The target is an archaeal TIGR04076 family protein.

Target sequence: MTRCKITVIKKTLYPELAKEYCQNEISPCPCFSEGQEFVCGLSKPEKFCDWAWRDIHPMVAVLLTGGNFSRGMFEGWMKDDRTMIGCCTDGVRPVIFRIERIEN

Starting minibinder sequence: GKAERIRMAVEFLEEYGGDLEEVIEELKEILREAEALEEENGSDEVDEEDAEDINRRLRKIIRYIKENSGKFKHSLFMIMLYIEMIEGLKQ

Co-folded model of the target and the binder:
């Protein structure tokens, strides 16, 4: 059965943006831990942030339906046809995800 | 198999596709055909000739999206993802 594995590979923070534009001191995203893994089909896995899911869900759908990010219109992007790198749309402290198609 | 992947695409586009109704409608017709073929075969696969017939219809959908991309209320990036989703169904 084809699934996706989502790995939190980096939590970021742009402190200069937080300082200039945010009302309060900002820490990296509290919703995830680096190294955290989720396995899913087309539906959001338990405990995955709803906001981040909306941002990466289309990439999950592309991989689950047989698409890729390495050939065709994505030629020259990913090294293999089972992987995509995505992020949430928090512009001050984005979380970076590795999204991989796997066979279970 | 092919029907399961088409079903996933329909499910996703129904949630996110908004103004892609004609695409969704055509994919549902293709899904019904793929499901019937898999049931007839007793497996989650279809033969090469039937797969190519399905792929021809999928290519028409891709052309339709490309030719009408300017009228959809989606970013260019999202349109590219929809196209790649349907490209993947041909495998």
């Amino acid at each position: 059965m084809t699934r996706c594995k989502i790995t939190v590979i980096k939590k970021t923070l742009y402190p200069e943006l937080a300082k200039e534009y945010c009302q309060n001191e900002i820490s990296p995203c509290p919703c995830f831990s680096e190294g955290q893994e989720f396995v899913c089909g087309l539906s959001k896995p338990e405990k995955f942030c709803d906001w981040a899911w909306r941002d990466i869900h289309p990439m999950v759908a592309v991989l689950l339906t047989g698409g890729n990010f390495s050939r065709g219109m994505f030629e020259g992007w990913m090294k293999d046809d089972r992987t995509m790198i995505g992020c949430c749309t928090d512009g001050v402290r984005p979380v970076i995800f590795r999204i991989e198609r796997i066979e279970n | 198999g092919k029907a399961e992947r088409i079903r996933m695409a329909v499910e996703f586009l129904e949630e996110y596709g908004g103004d892609l109704e004609e695409v969704i409608e055509e994919l549902k017709e293709i899904l019904r055909e793929a499901e019937a073929l898999e049931e007839e075969n007793g497996s989650d696969e279809v033969d090469e000739e039937d797969a190519e017939d399905i792929n021809r219809r999928l290519r028409k959908i891709i052309r339709y999206i490309k030719e009408n991309s300017g009228k959809f209320k989606h970013s260019l990036f999202m349109i590219m993802l929809y196209i790649e989703m349907i490209e993947g169904l041909k495998q």

All structures and binding effects described here are computed, not measured.

Round 1 changes the binder by R to K at position 5, in helix 1, and K to M at position 90, in helix 4. The starting design cannot be placed reliably on the target, so neither old residue has known contacts. What follows for predicted binding is enhancement. The binder now settles with K5 against target T65, while M90 finds no lasting partner. That contact may help, but the two mutations are not tested separately. Both carry forward into the parent, the best design so far, on which each round builds.

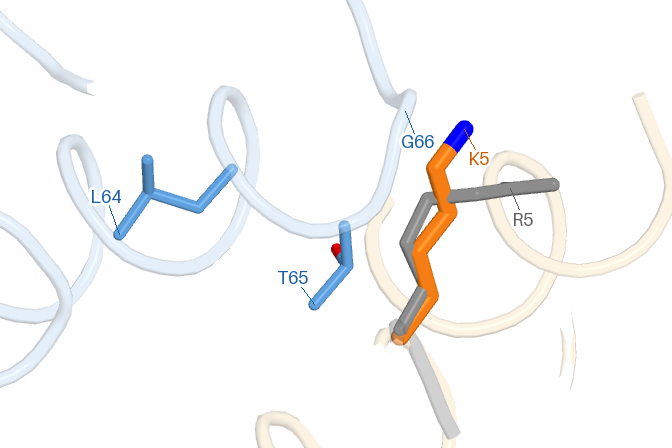
R to K at binder position 5, with the old side chain in gray, the new one in orange and target L64, T65 and G66 in blue. These views use one predicted model apiece and draw its polar contacts as dashes; a bond that most other predictions lack is treated as absent in the text.

Round 2 makes Q to N at position 91, the binder's C-terminal residue, which has no stable contact with the target. The variant is predicted to keep its affinity. N91 forms a hydrogen bond to the backbone of target G66, but such a bond at a chain end probably offers little over bonding to water. The parent keeps Q91.

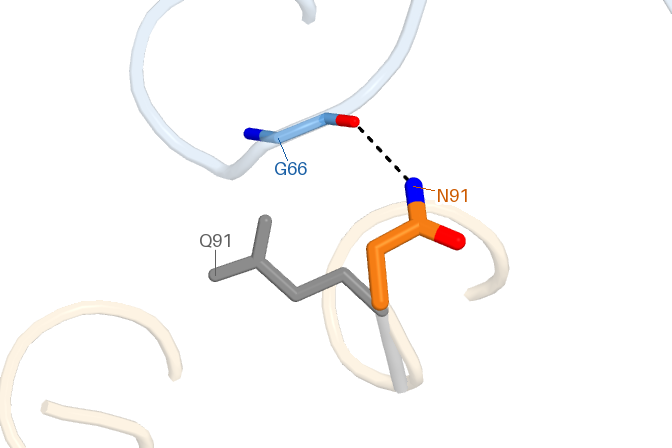
Q to N at binder position 91, beside target G66.

Round 3 makes M to I at position 80 and G to S at position 88, both in helix 4. Binder M80 rests on target M73 and F74, and G88 grazes target T65, G66 and G67. Predicted binding worsens sharply. The binder no longer has a reliable placement, and both mutations are dropped. Branched isoleucine may lack methionine's reach, or serine may crowd the target loop where glycine fits.

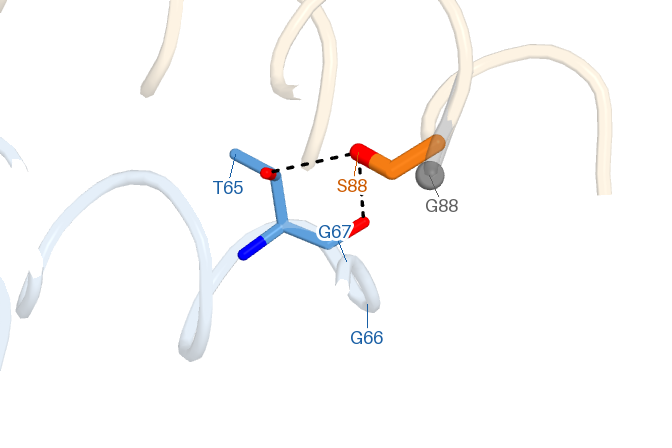
G to S at binder position 88, with target T65, G66 and G67.

Round 4 combines E to R at position 11, M to V at position 78 and L to P at position 81. Binder E11, in helix 1, touches target L42. In helix 4, M78 meets target P58, and L81 sits against target V62, F69 and F74. With these installed, the design is expected to be a far inferior binder. No dependable bound arrangement emerges, and the parent stays. Proline is the likeliest cause, since it disrupts helices and here removes a well-packed leucine, though the other mutations may contribute.

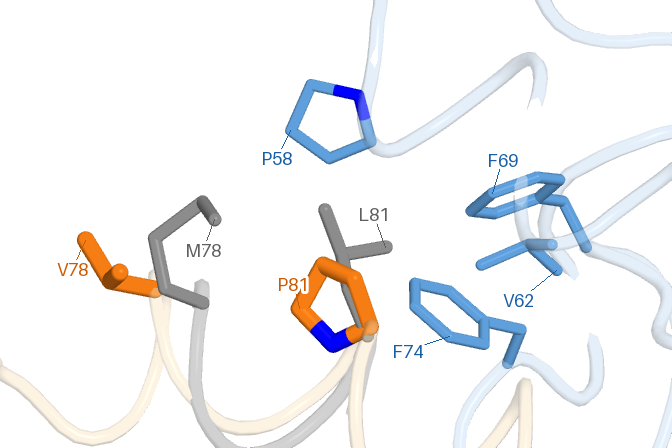
L to P at binder position 81 and M to V at position 78, with target P58, V62, F69 and F74.

Round 5 makes E to Q at position 11 alone, where the glutamate lies against target L42. Computed affinity stands level with that of the parent. Q11 keeps the contact, which suggests that the target leucine uses the side chain's carbon stem and has no need of its charge. The parent retains E11.

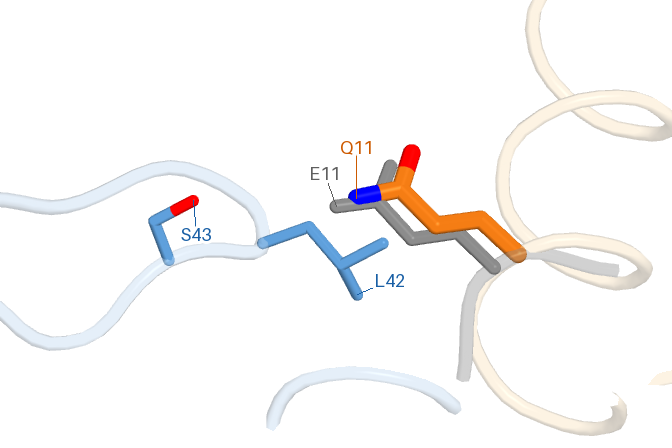
E to Q at binder position 11, with target L42 and S43.

Round 6 makes L to M at position 20, in a loop, along with F to R at position 77 and Y to I at position 82, in helix 4. Of the old residues, only F77 steadily touches the target, at M59 and F74. The predicted effect on binding is favorable. None of the new side chains holds a target contact, while binder L81 trades target F74 for P58. Helix 4 may sit a little differently, but the contacts do not explain the gain or single out a mutation. All three join the parent.

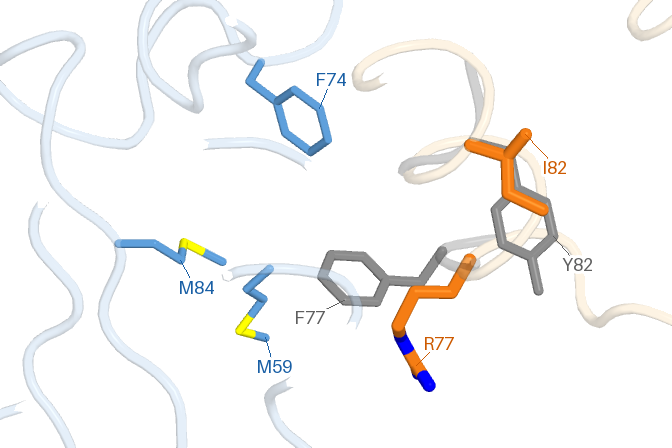
F to R at binder position 77 and Y to I at position 82, with target M59, F74 and M84.

Round 7 changes the binder by L to I at position 89, in helix 4. The leucine leans on target T65, and their backbones share a hydrogen bond. The modelled result is enhanced binding. I89 keeps the hydrogen bond but gives up the packing, and binder M8 now reaches T65. Isoleucine may leave room for helix 1 to close onto that threonine. The mutation is carried forward.

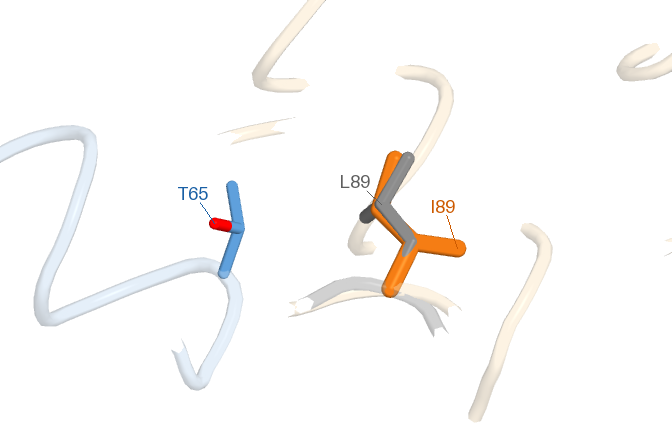
L to I at binder position 89, beside target T65.

Round 8 pairs E to Q at position 11 with F to V at position 12. Binder E11 touches target L42, and the neighboring F12 ring covers target H57, P58 and A61. The variant is predicted to lose a great deal of affinity. Q11 stays on L42, but V12 reaches only L42 and A61, and binder E84 loses target M73. A new hydrogen bond from binder K5 to the target T65 backbone and a contact between binder Y16 and target P58 do not compensate. Since Q11 is neutral in round 5, losing the ring is the likelier cause. Neither mutation is kept.

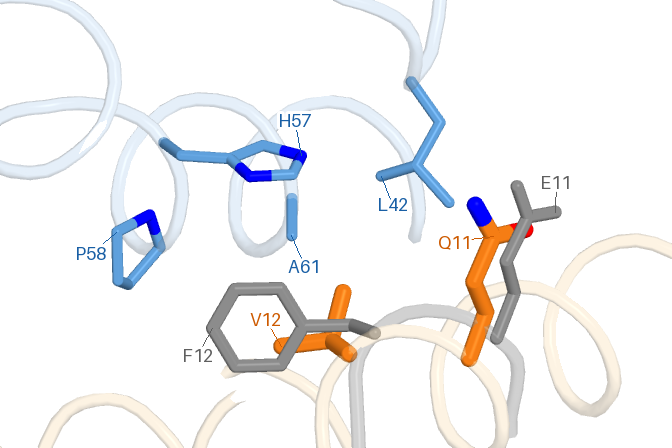
F to V at binder position 12 and E to Q at position 11, with target L42, H57, P58 and A61.

Round 9 combines F to V at position 12 with Q to N at position 91. In this parent, F12 lies over target H57, P58 and A61, and Q91 brushes target G66 and R71. Predicted binding worsens. V12 again meets L42 and A61, and N91 bonds to the G66 backbone. Binder K5 gains its bond to target T65, and binder Y16 shifts from target R54 to P58. Valine seems too small to fill the ring's place, and the parent is unchanged.

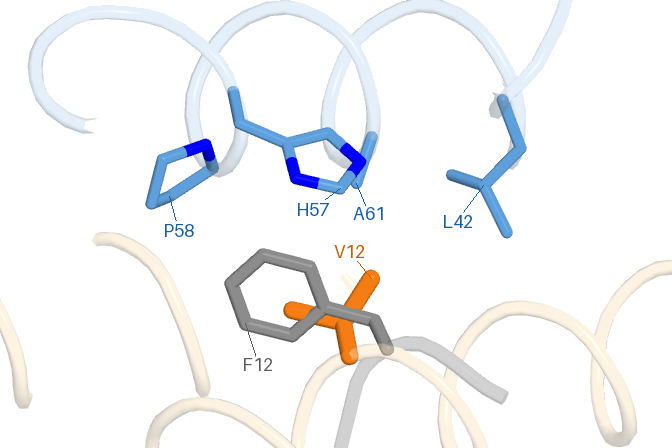
F to V at binder position 12, with target L42, H57, P58 and A61.

Round 10 makes F to V at position 12, E to L at position 22 and N to A at position 41. F12 covers the same target patch, while E22 and N41, in helix 2, have no regular target partners. With these installed, the design is modelled as a much poorer binder. V12 only skims target L42 and A61. Binder K5 and Y16 gain the same contacts as before, but M8 loses target L64, and I89 loses its backbone bond to target T65. The loosening appears to extend across both contacting helices, and all three mutations are discarded.

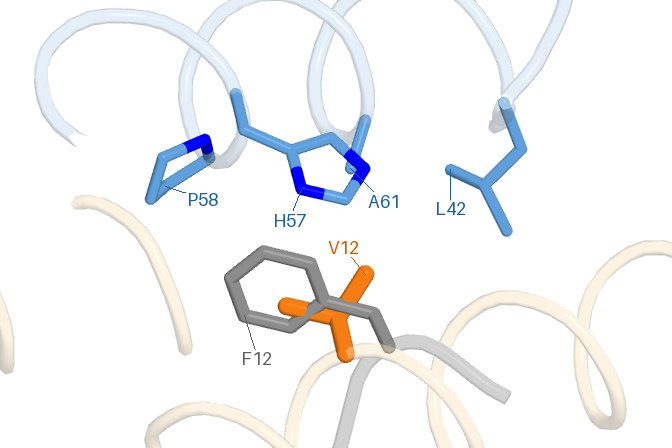
F to V at binder position 12, shown against target L42, H57, P58 and A61.

Round 11 joins F to V at position 12 to I to L at position 30, in helix 2. Only F12 engages the target, through H57, P58 and A61. Predicted affinity stands below that of the parent. V12 touches only target L42, and L30 makes no lasting contact. The K5 and Y16 gains recur, and binder I89 exchanges its backbone bond to target T65 for packing. The parent stays. Valine is never tested alone, but every design carrying it at position 12 falls behind, which points to a need for the larger side chain.

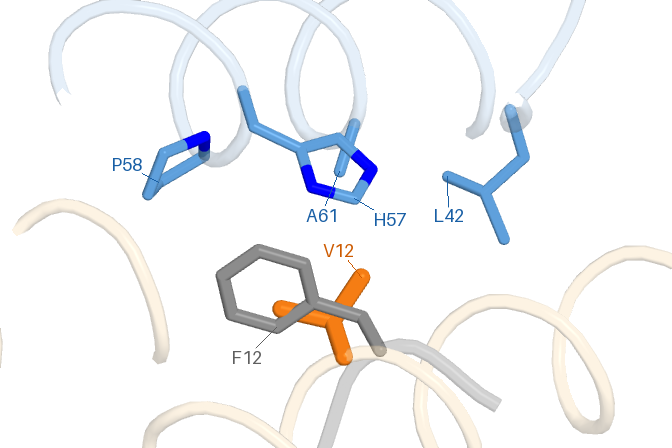
F to V at binder position 12, near target L42, H57, P58 and A61.

Round 12 makes E to Q at position 11, which touches target L42, and N to A at position 41, which has no steady partner on the target. The computed effect on binding is null. Q11 preserves the contact and A41 adds none, so neither is adopted. Their neutrality further implicates V12 in rounds 8 and 10.

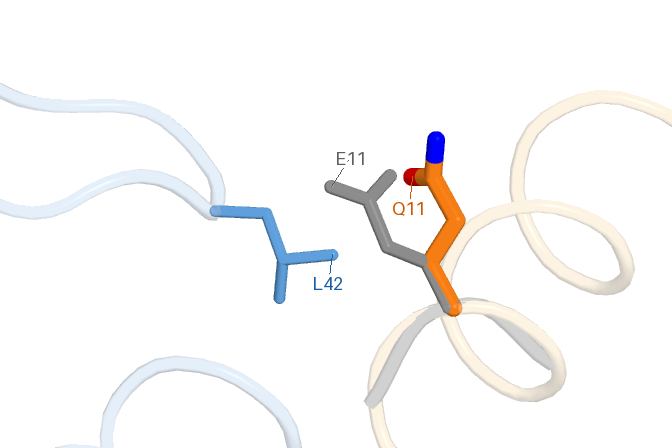
E to Q at binder position 11, beside target L42.

Round 13 changes helix 1 by K to A at position 5 and E to N at position 15. Binder K5 lies against target T65, and E15 forms a salt bridge with target R54. What follows for predicted binding is impairment. A5 still touches T65, but the shorter, uncharged N15 hardly reaches R54. The lost salt bridge is the probable cause, although trimming the lysine may also matter. Both mutations are dropped.

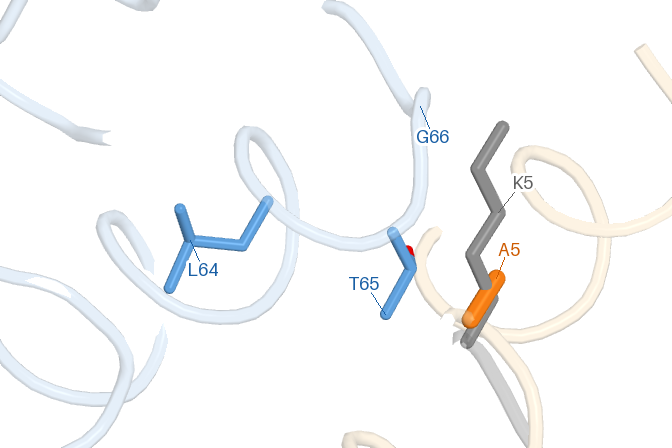
K to A at binder position 5, with target L64, T65 and G66.

Round 14 makes Q to R at position 91, where the glutamine lightly touches target G66 and R71. The variant is expected to lose affinity. R91 puts a positive charge close to R71, and repulsion plausibly shifts the binder: M8 leaves target T65, E15 loses its salt bridge to target R54, and E84 loses a hydrogen bond to target N68. The parent keeps Q91.

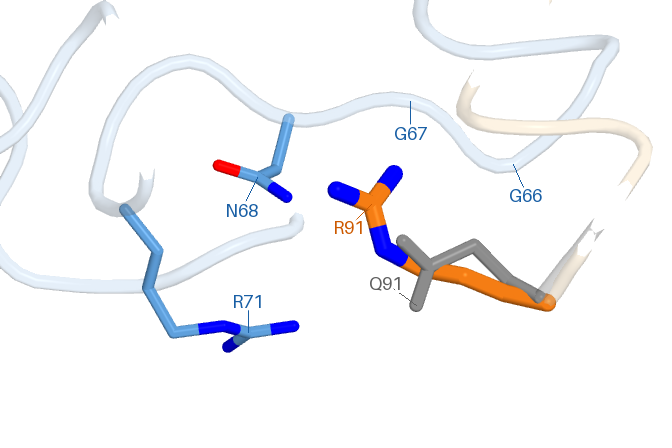
Q to R at binder position 91, with target G66, G67, N68 and R71.

Round 15 makes E to A at position 40, a helix 2 site without a stable target contact. Predicted binding holds. A40 is also away from the interface, which likely explains the indifference, and the mutation is not taken up.

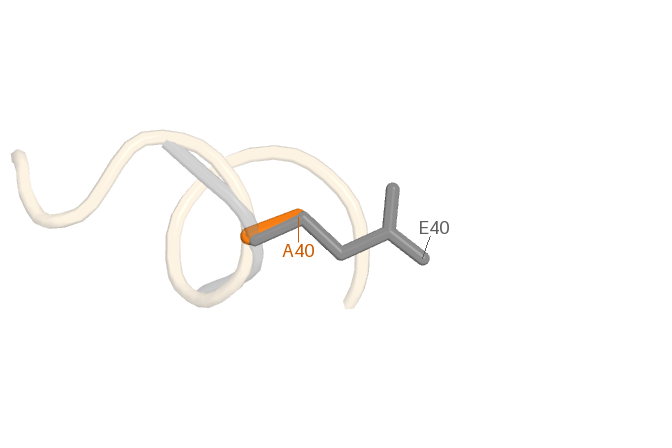
E to A at binder position 40, with no target residue near enough to show.

Round 16 makes L to V at position 81 and E to D at position 84, in helix 4. Binder L81 nestles against target P58, V62 and F69. Binder E84 lies among target V62, G67, N68, M73 and F74, hydrogen bonding to both the backbone and side chain of N68. With this pair installed, the design is predicted to be a far inferior binder. It can no longer be placed with confidence, and the parent stays. Each mutation keeps the residue's chemical character but shortens it, so reach probably matters at one or both sites.

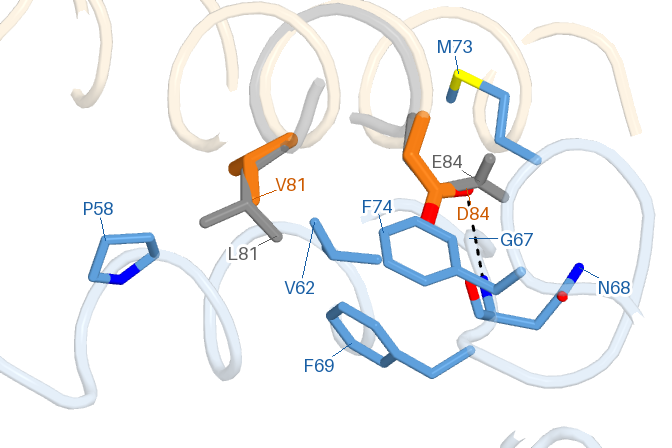
E to D at binder position 84 and L to V at position 81, with target P58, V62, G67, N68, F69, M73 and F74.

The best design overall is the parent from round 7, which differs from the start by K5, M20, R77, I82, I89 and M90. It is predicted to bind far better than the start, through a confidently modelled interface.

Final sequence: GKAEKIRMAVEFLEEYGGDMEEVIEELKEILREAEALEEENGSDEVDEEDAEDINRRLRKIIRYIKENSGKFKHSLRMIMLIIEMIEGIMQ

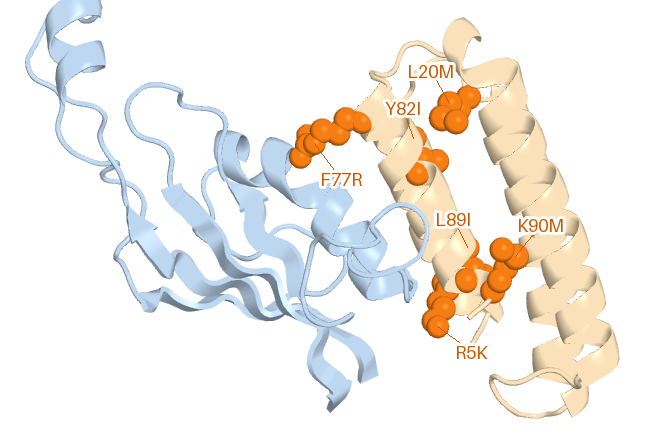
The whole final complex, with the target in pale blue, the binder in pale orange and the side chains that differ from the start as orange spheres.

The predictions favor a binder that lays two helices across the largely hydrophobic surface of the target's R54 to T65 helix and its neighboring loops. On binder helix 1, they favor a large aromatic residue at position 12, over target H57, P58 and A61, and a glutamate at position 15 to pair with target R54. Binder Y16 adds contacts with target R54 and H57, and M8 spans target L42, L64 and T65, though neither is varied. Position 11 accepts glutamate or glutamine.

On helix 4, the favored set is methionine at 80 against target M73 and F74, leucine at 81 against target P58, V62 and F69, a glutamate at 84 long enough to reach target N68, and glycine at 88. These preferences come from combined mutations, so their individual weights are uncertain. Binder M78, I83 and M85 extend the hydrophobic face, and isoleucine is preferred to leucine at 89, where the backbone bonds to target T65.

The predictions argue against shortening the central side chains, putting proline in helix 4, giving up the salt bridge to target R54 or placing a positive charge near target R71. Alanine at binder position 40 or 41, away from the interface, appears tolerated but brings no predicted gain.